# Swapping side chains on a nanobody against a bacterial cupin

The target is a bacterial cupin type-2 domain-containing protein.

Target sequence: MAISHTAPGQPVDALPTGSSDSPERTSALFKSKDLEVMRLILKSGSSLPPHKVPGEITIHCLAGSISVTASGATHILRTGQLSFLLGNTVHDVVALEDTVALVTVAINK

Starting nanobody, numbered sequentially rather than by an antibody scheme: QLQLVESGGGLVQAGGSMRLSCAASRNVYDYDMGWHRQAPGKQRELVAKIFFAFTYDADSVKGRFTISRDNTKNTVYLQMNSLKVEDTAVYYCAAKEIDAPTYYWGQGTQVTVSS

A model of the two together, with the target as the first chain:
Amino acid sequence: MAISHTAPGQPVDALPTGSSDSPERTSALFKSKDLEVMRLILKSGSSLPPHKVPGEITIHCLAGSISVTASGATHILRTGQLSFLLGNTVHDVVALEDTVALVTVAINK
Amino acid sequence: QLQLVESGGGLVQAGGSMRLSCAASRNVYDYDMGWHRQAPGKQRELVAKIFFAFTYDADSVKGRFTISRDNTKNTVYLQMNSLKVEDTAVYYCAAKEIDAPTYYWGQGTQVTVSS
Repeated sequence: MAISHTAPGQPVDALPTGSSDSPERTSALFKSKDLEVMRLILKSGSSLPPHKVPGEITIHCLAGSISVTASGATHILRTGQLSFLLGNTVHDVVALEDTVALVTVAINK
Repeated sequence: QLQLVESGGGLVQAGGSMRLSCAASRNVYDYDMGWHRQAPGKQRELVAKIFFAFTYDADSVKGRFTISRDNTKNTVYLQMNSLKVEDTAVYYCAAKEIDAPTYYWGQGTQVTVSS
């Protein structure tokens, strides 16, 4: 399935609905020239290993809570909180409970 | 069912370069795609991963190996530069859904780095 099927301006669900167009798994919501937005869905205790991307990112916790470790510091994002990371910042994520997060990636240059 | 086929391995002199390819049988952009390697007598280890726009490289290959992909070809690449004898291993392509336990594996491709 191509990741760019959503037209500009077309609304997408940030929280999963369980339908085929809003699956309960981590997926890209859309990708444009300058942005990629993904819905991150992690079960309690699940983690993503350290990773990075050249552009800046935002991480916005929509449900649950996640621990984000970057630059030697760990911060907990709870429901309704967001943060950002500068480009090329290695970070990891641990879900402290069943979590839905919205991750926006600036596709630089 | 997802099938993965590696290619591009072989014999290369130390200091040389090689690119591995992993062709997937369908679109895998939403998968955690990775390269793992297993040297004789050692456990299989993660070398690099790519998922969405994000990447990871193991410390042992940082600065030398680059994972990338071409979504139009459903193909993931591992560009290996400044190869060392210690990089000799069978290299495996792996895929899994982000929050799922099950991996899909290719059959592996041998990389041999001679001094």

All structures and effects on binding here are computed predictions, not measurements.

## D30E, T55V and Y56G

Would these swaps leave the nanobody binding any differently from the starting design?

Result: Yes, more strongly, the prediction says.

Binder Asp30 forms a salt bridge with target Arg25. The longer Glu30 trades it for a hydrogen bond to the backbone of target Ala28. Binder Val55 keeps the backbone hydrogen bond to target Lys52, position 56 still only grazes the surface, and binder Tyr29 loses contact with target Ile3. No single swap can take the credit, and all three enter the running best.

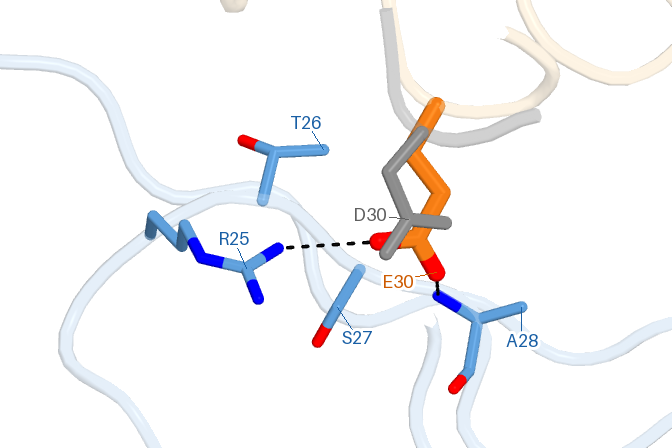
D30E beside target Arg25, Ser27 and Ala28, with the old side chain gray, the new one orange and target residues blue. These views use one predicted model apiece and draw its polar contacts as dashes; the text counts only contacts that most of the models share.

## F52Q

Should F52Q be considered a gain-of-binding mutant?

Result: No, it loses a great deal of predicted binding.

Binder Phe52 lies against target Thr26, Ser27, Ala28 and Met38. With glutamine, the nanobody cannot be placed reliably. A flexible, polar amide is probably a poor substitute for that broad ring.

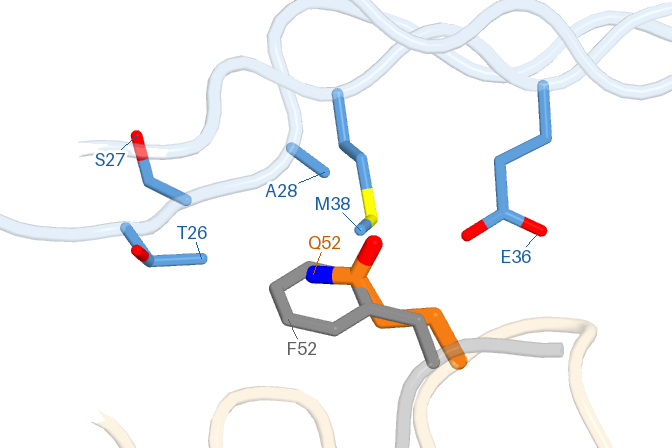
F52Q with target Thr26, Ser27, Ala28 and Met38.

## F54M

Might the F54M mutant be expected to bind more poorly?

Result: Yes, far poorer binding is expected.

Binder Phe54 nestles among target His51, Lys52, Val53, Ile57, His91 and Val105. Methionine is also hydrophobic, yet gives no trustworthy complex, suggesting that the ring's shape matters in this pocket.

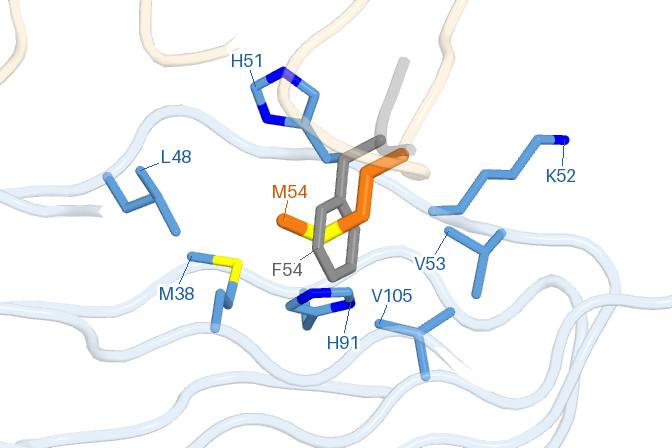
F54M among target His51, Lys52, Val53, His91 and Val105.

## F51S

So if we introduce F51S, does binding go down?

Result: Yes, predicted binding drops sharply.

Binder Phe51 rests against target His51. Serine is probably too small to replace that contact between rings, though the mutant's placement is too uncertain to inspect.

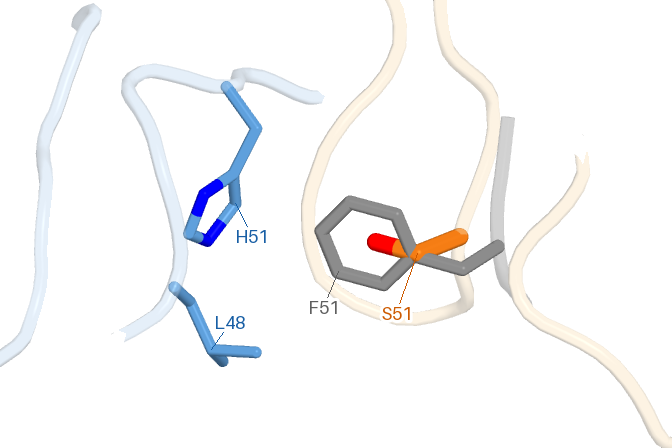
F51S overlaid on the earlier design's pose, with target Leu48 and His51.

## E30N, F51Y and F54L

Is this mutant a better binder, a worse binder or equivalent?

Result: A far worse binder, by prediction.

The swaps shorten the binder side chain that reaches target Ala28, add a hydroxyl to the ring beside target His51, and remove the pocket-filling ring at binder position 54. No dependable complex emerges. F54M makes F54L a suspect, but the effects cannot be separated.

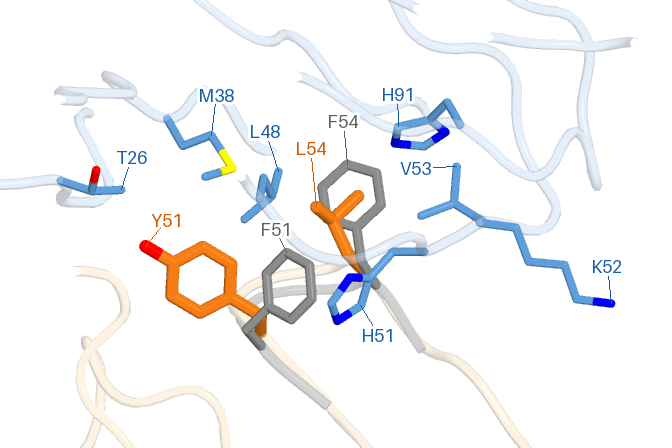
F54L and F51Y near target Leu48, His51, Val53 and His91.

## E30T, E97D and D99Y

Does this mutant bind more tightly or more loosely than the running best?

Result: Much more loosely, as modelled.

Binder Asp99 normally touches target Leu42 and Lys43, hydrogen bonding to the Lys43 backbone and to target Ser46. Bulky tyrosine may not fit that arrangement. The binder also loses Glu30 and has a shorter replacement for Glu97, which only brushes target Arg25. Without a reliable structure, the cause stays open.

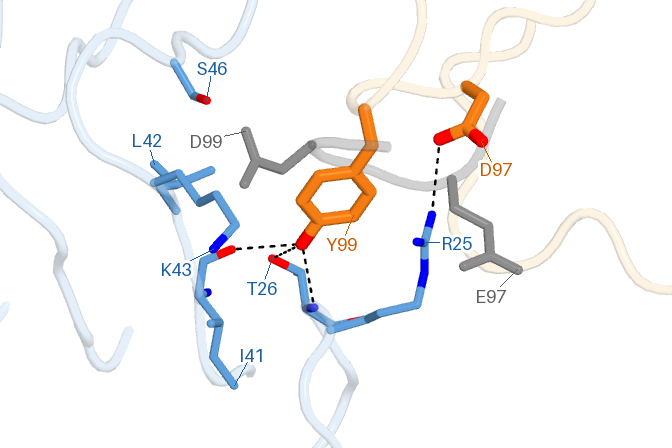
D99Y and E97D with target Arg25, Leu42, Lys43 and Ser46.

## F54R, G56L and D99L

Would these swaps make binding any different from the running best?

Result: Yes, it is predicted to be far weaker.

Arginine brings a charge to the largely hydrophobic pocket around binder Phe54, and leucine cannot make binder Asp99's side-chain hydrogen bonds. G56L adds bulk near target Pro50. Any of these could contribute, and the mutant finds no convincing fit.

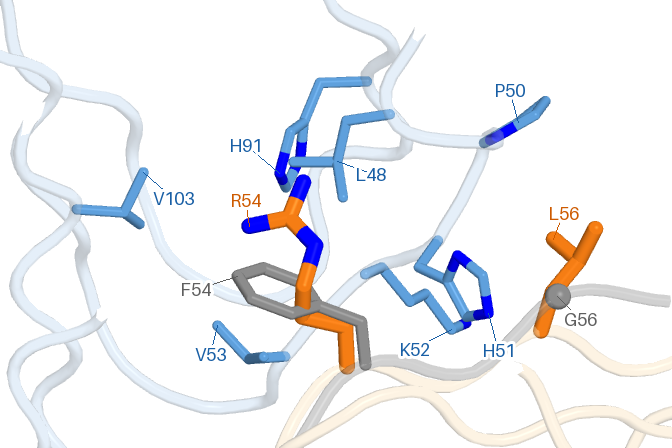
F54R and G56L near target Pro50, His51, Val53 and His91.

## F52Y, A53L and I98Q

Does this combination count as a gain-of-binding mutant?

Result: No, it loses binding in the prediction.

Binder Leu53 reaches target Glu36, Val105 and Ile107, and binder Gln98 hydrogen bonds to the backbone of target Thr26. However, binder Tyr52 lacks the old ring's contact with Thr26, binder Glu30 lets go of target Ser27 and Ala28, and binder Phe51 leaves target His51. The new contacts apparently fail to repay those losses.

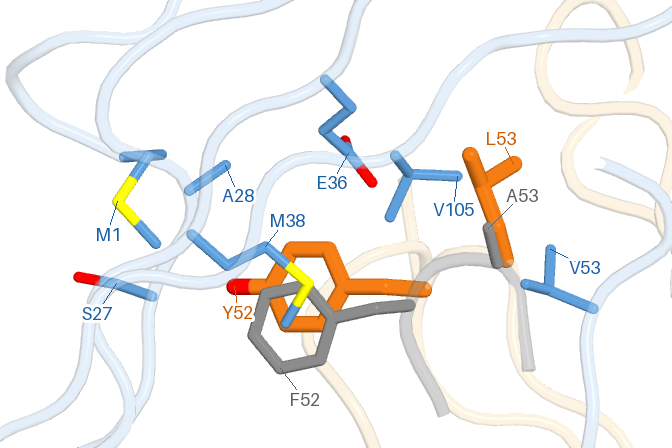
F52Y and A53L with target Ser27, Ala28, Glu36, Met38 and Val105.

## A53M

Might A53M be expected to weaken binding?

Result: No; it is expected to bind better.

Binder Ala53 only skims the target, whereas methionine reaches target Glu36, Val53, Val105 and Ile107. Its flexible chain probably fills spare room over this mostly hydrophobic patch. Binder Asp99 also gains a salt bridge with target Lys43. A53M joins the running best.

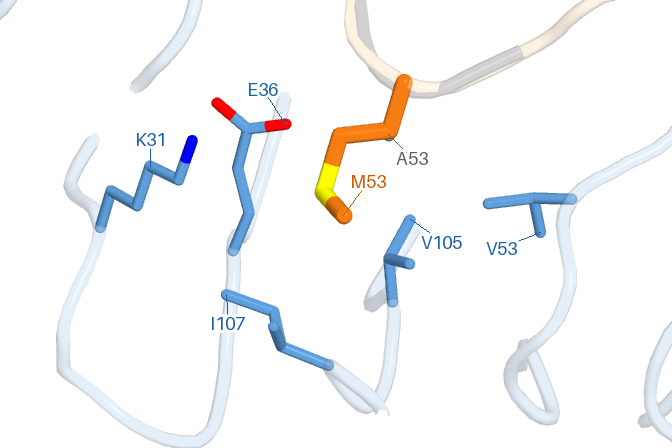
A53M beside target Glu36, Val53, Val105 and Ile107.

## M33V

If we introduce M33V, does binding go down?

Result: No, predicted binding goes up.

Neither side chain at binder position 33 touches the target consistently. Elsewhere, binder Met53 loses contact with target Glu36, and binder Asp99 loses its new salt bridge. The contacts do not explain the gain, but M33V is carried forward.

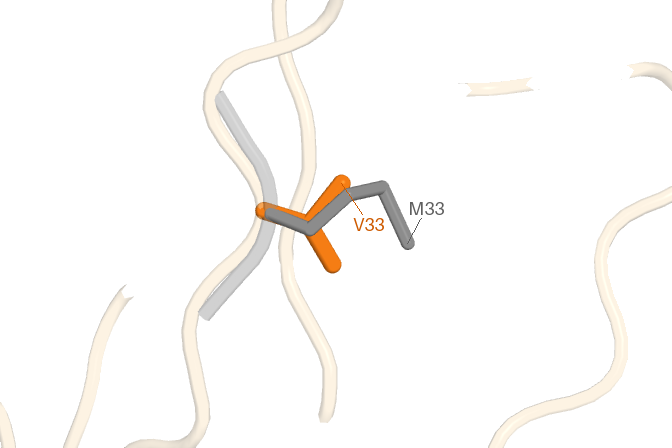
M33V, with no target residue near enough to draw.

## K49F

How does K49F rate: better binder, worse binder or equivalent?

Result: A better binder, as computed.

Binder Lys49 leans on target Pro49. Phenylalanine keeps that contact and adds target His51. Both target residues have rings, which plausibly suit an aromatic face better than a charged chain. The running best now includes K49F.

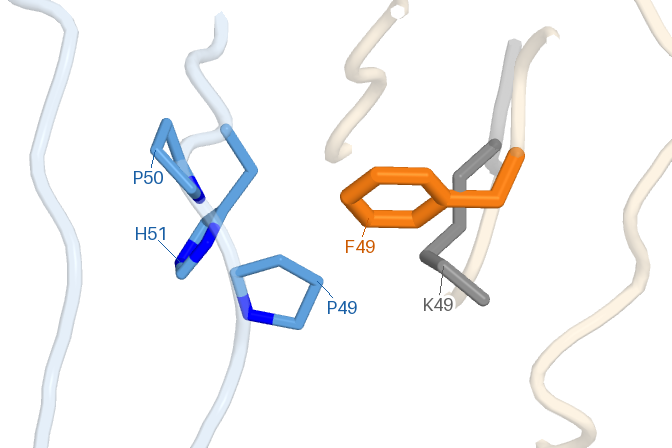
K49F beside target Pro49, Pro50 and His51.

## Y29R

Would Y29R hold the target more tightly or more loosely than the running best does?

Result: More loosely, according to the prediction.

Binder Tyr29 both presses against target Glu36 and hydrogen bonds to it. Arginine forms a salt bridge instead, but sits near the positive charge of target Lys31. Repulsion and lost packing may outweigh the new attraction.

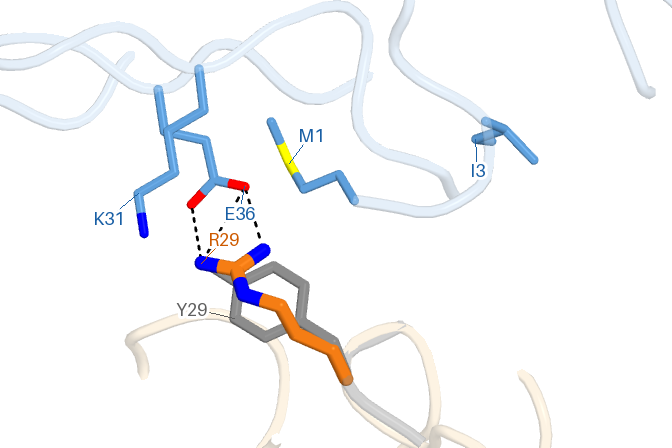
Y29R with target Ile3, Lys31 and Glu36.

## F52V

Would F52V leave the nanobody binding any differently?

Result: Yes, far more weakly in the model.

At binder position 52, valine retains contact with target Met38 but loses Thr26, Ser27 and Ala28. Together with F52Q, this suggests that the site needs the ring's reach as well as its hydrophobicity.

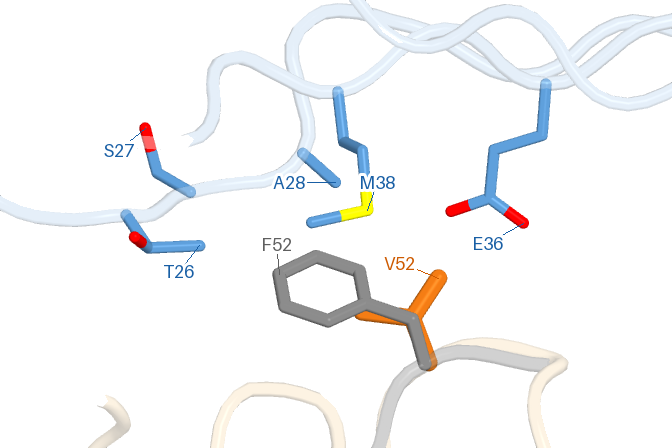
F52V near target Thr26, Ser27, Ala28 and Met38.

## R26I, F52T and M53L

Should this trio be considered a gain-of-binding mutant?

Result: No, a large loss of binding is predicted.

Binder Thr52 hardly reaches the target, and binder Phe51 shifts from target His51 to Met38. Binder Leu53 still covers target Val105 and Ile107, while binder position 26 makes no lasting contact. Given the earlier single swaps, losing Phe52 is the likeliest cause.

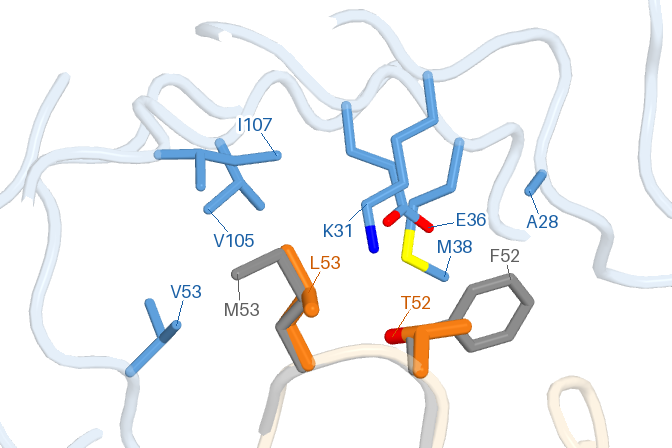
M53L and F52T with target Glu36, Met38, Val105 and Ile107.

## E30D, F49K and V55T

Might restoring these starting residues be expected to weaken binding?

Result: Yes, poorer binding is expected.

Binder Asp30 regains its salt bridge with target Arg25 but loses target Ser27 and Ala28. Binder Lys49 gives up target His51, while binder Thr55 preserves the backbone bond. The loss agrees with the K49F result, so it cannot establish the separate worth of Glu30.

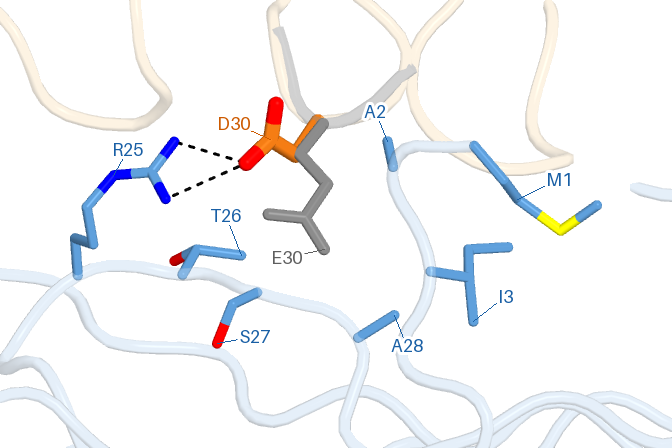
E30D beside target Arg25, Ser27 and Ala28.

## V55I

So with V55I, does binding go down?

Result: No, predicted binding holds steady.

Binder position 55 hydrogen bonds to target Lys52 backbone to backbone, whether it holds threonine, valine or isoleucine. That probably explains the tolerance. The running best keeps valine.

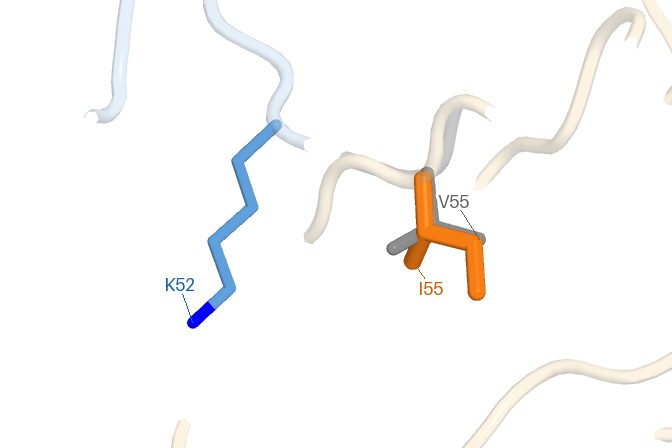
V55I next to target Lys52.

## R26L

Is the R26L mutant better, worse or equivalent?

Result: About equivalent in predicted binding.

Neither arginine nor leucine at binder position 26 has a stable target contact, so the charge seems to matter little. The swap is not kept.

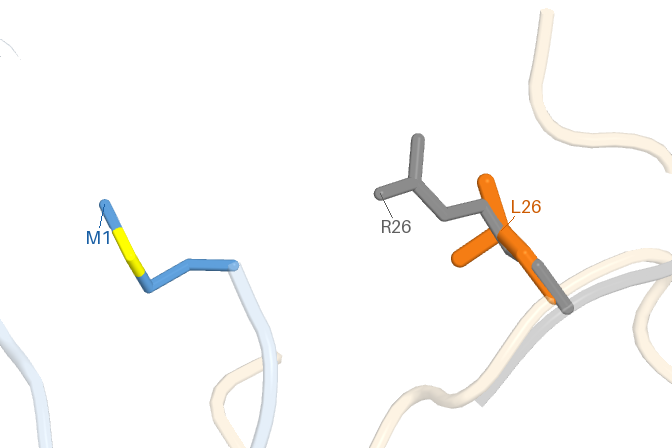
R26L with target Met1.

## M53F

Does M53F bind more tightly or more loosely than the running best?

Result: Far more loosely, the prediction says.

Binder Met53 lies on target Val105 and Ile107. Phenylalanine keeps Ile107 but leaves Val105, meeting the target's charged Lys31 and Glu36 instead. A rigid ring may be unable to settle where methionine bends to fit.

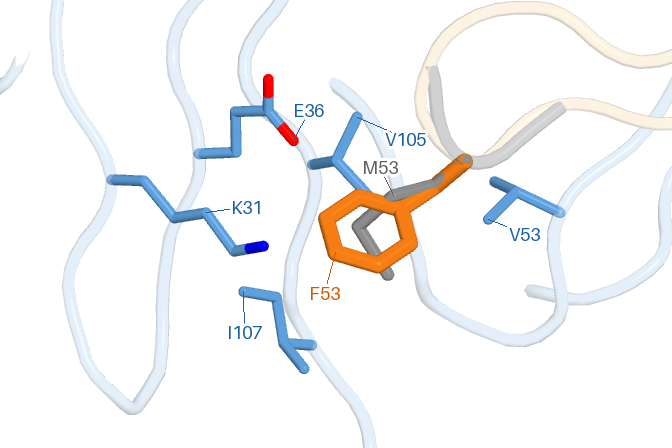
M53F among target Lys31, Glu36, Val105 and Ile107.

## The resulting design

The overall best carries D30E, M33V, K49F, A53M, T55V and Y56G. It is predicted to bind far better than the start, with a confidently modelled interface.

Final sequence: QLQLVESGGGLVQAGGSMRLSCAASRNVYEYDVGWHRQAPGKQRELVAFIFFMFVGDADSVKGRFTISRDNTKNTVYLQMNSLKVEDTAVYYCAAKEIDAPTYYWGQGTQVTVSS

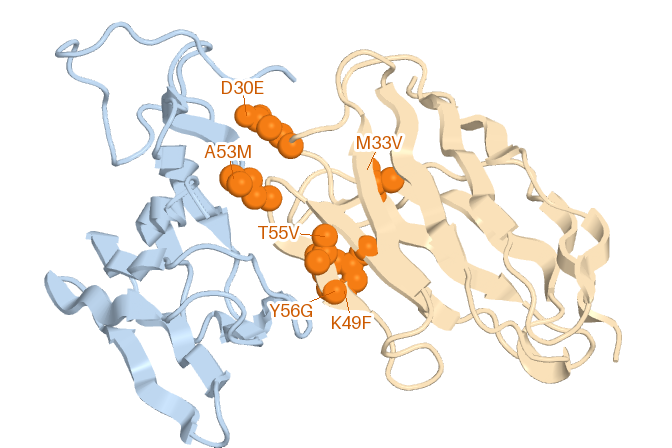
The final complex, with the target pale blue, the binder pale orange and side chains that differ from the start as orange spheres.

## What this target wants

The predictions favor a hydrophobic, largely aromatic CDR2, the binder's second recognition loop. Its Phe51 meets target Leu48 and His51, Phe52 spans target Thr26 to Ala28 and Met38, and Phe54 fills the pocket around target Val53 and His91. Binder position 49 benefits from another ring, and position 53 from flexible methionine. Binder position 55 appears to work through its backbone, while Val33 helps for reasons unexplained.

Polar contacts surround this core in the favored design: binder Tyr29 bonds to target Glu36, binder Glu30 to target Ala28, and binder Asp99 to target Lys43 and Ser46, although neither binder acid is tested alone.

On the binder, the predictions argue against removing the rings at 51, 52 or 54, putting phenylalanine at 53, or placing arginine at 29, close to the target's Lys31.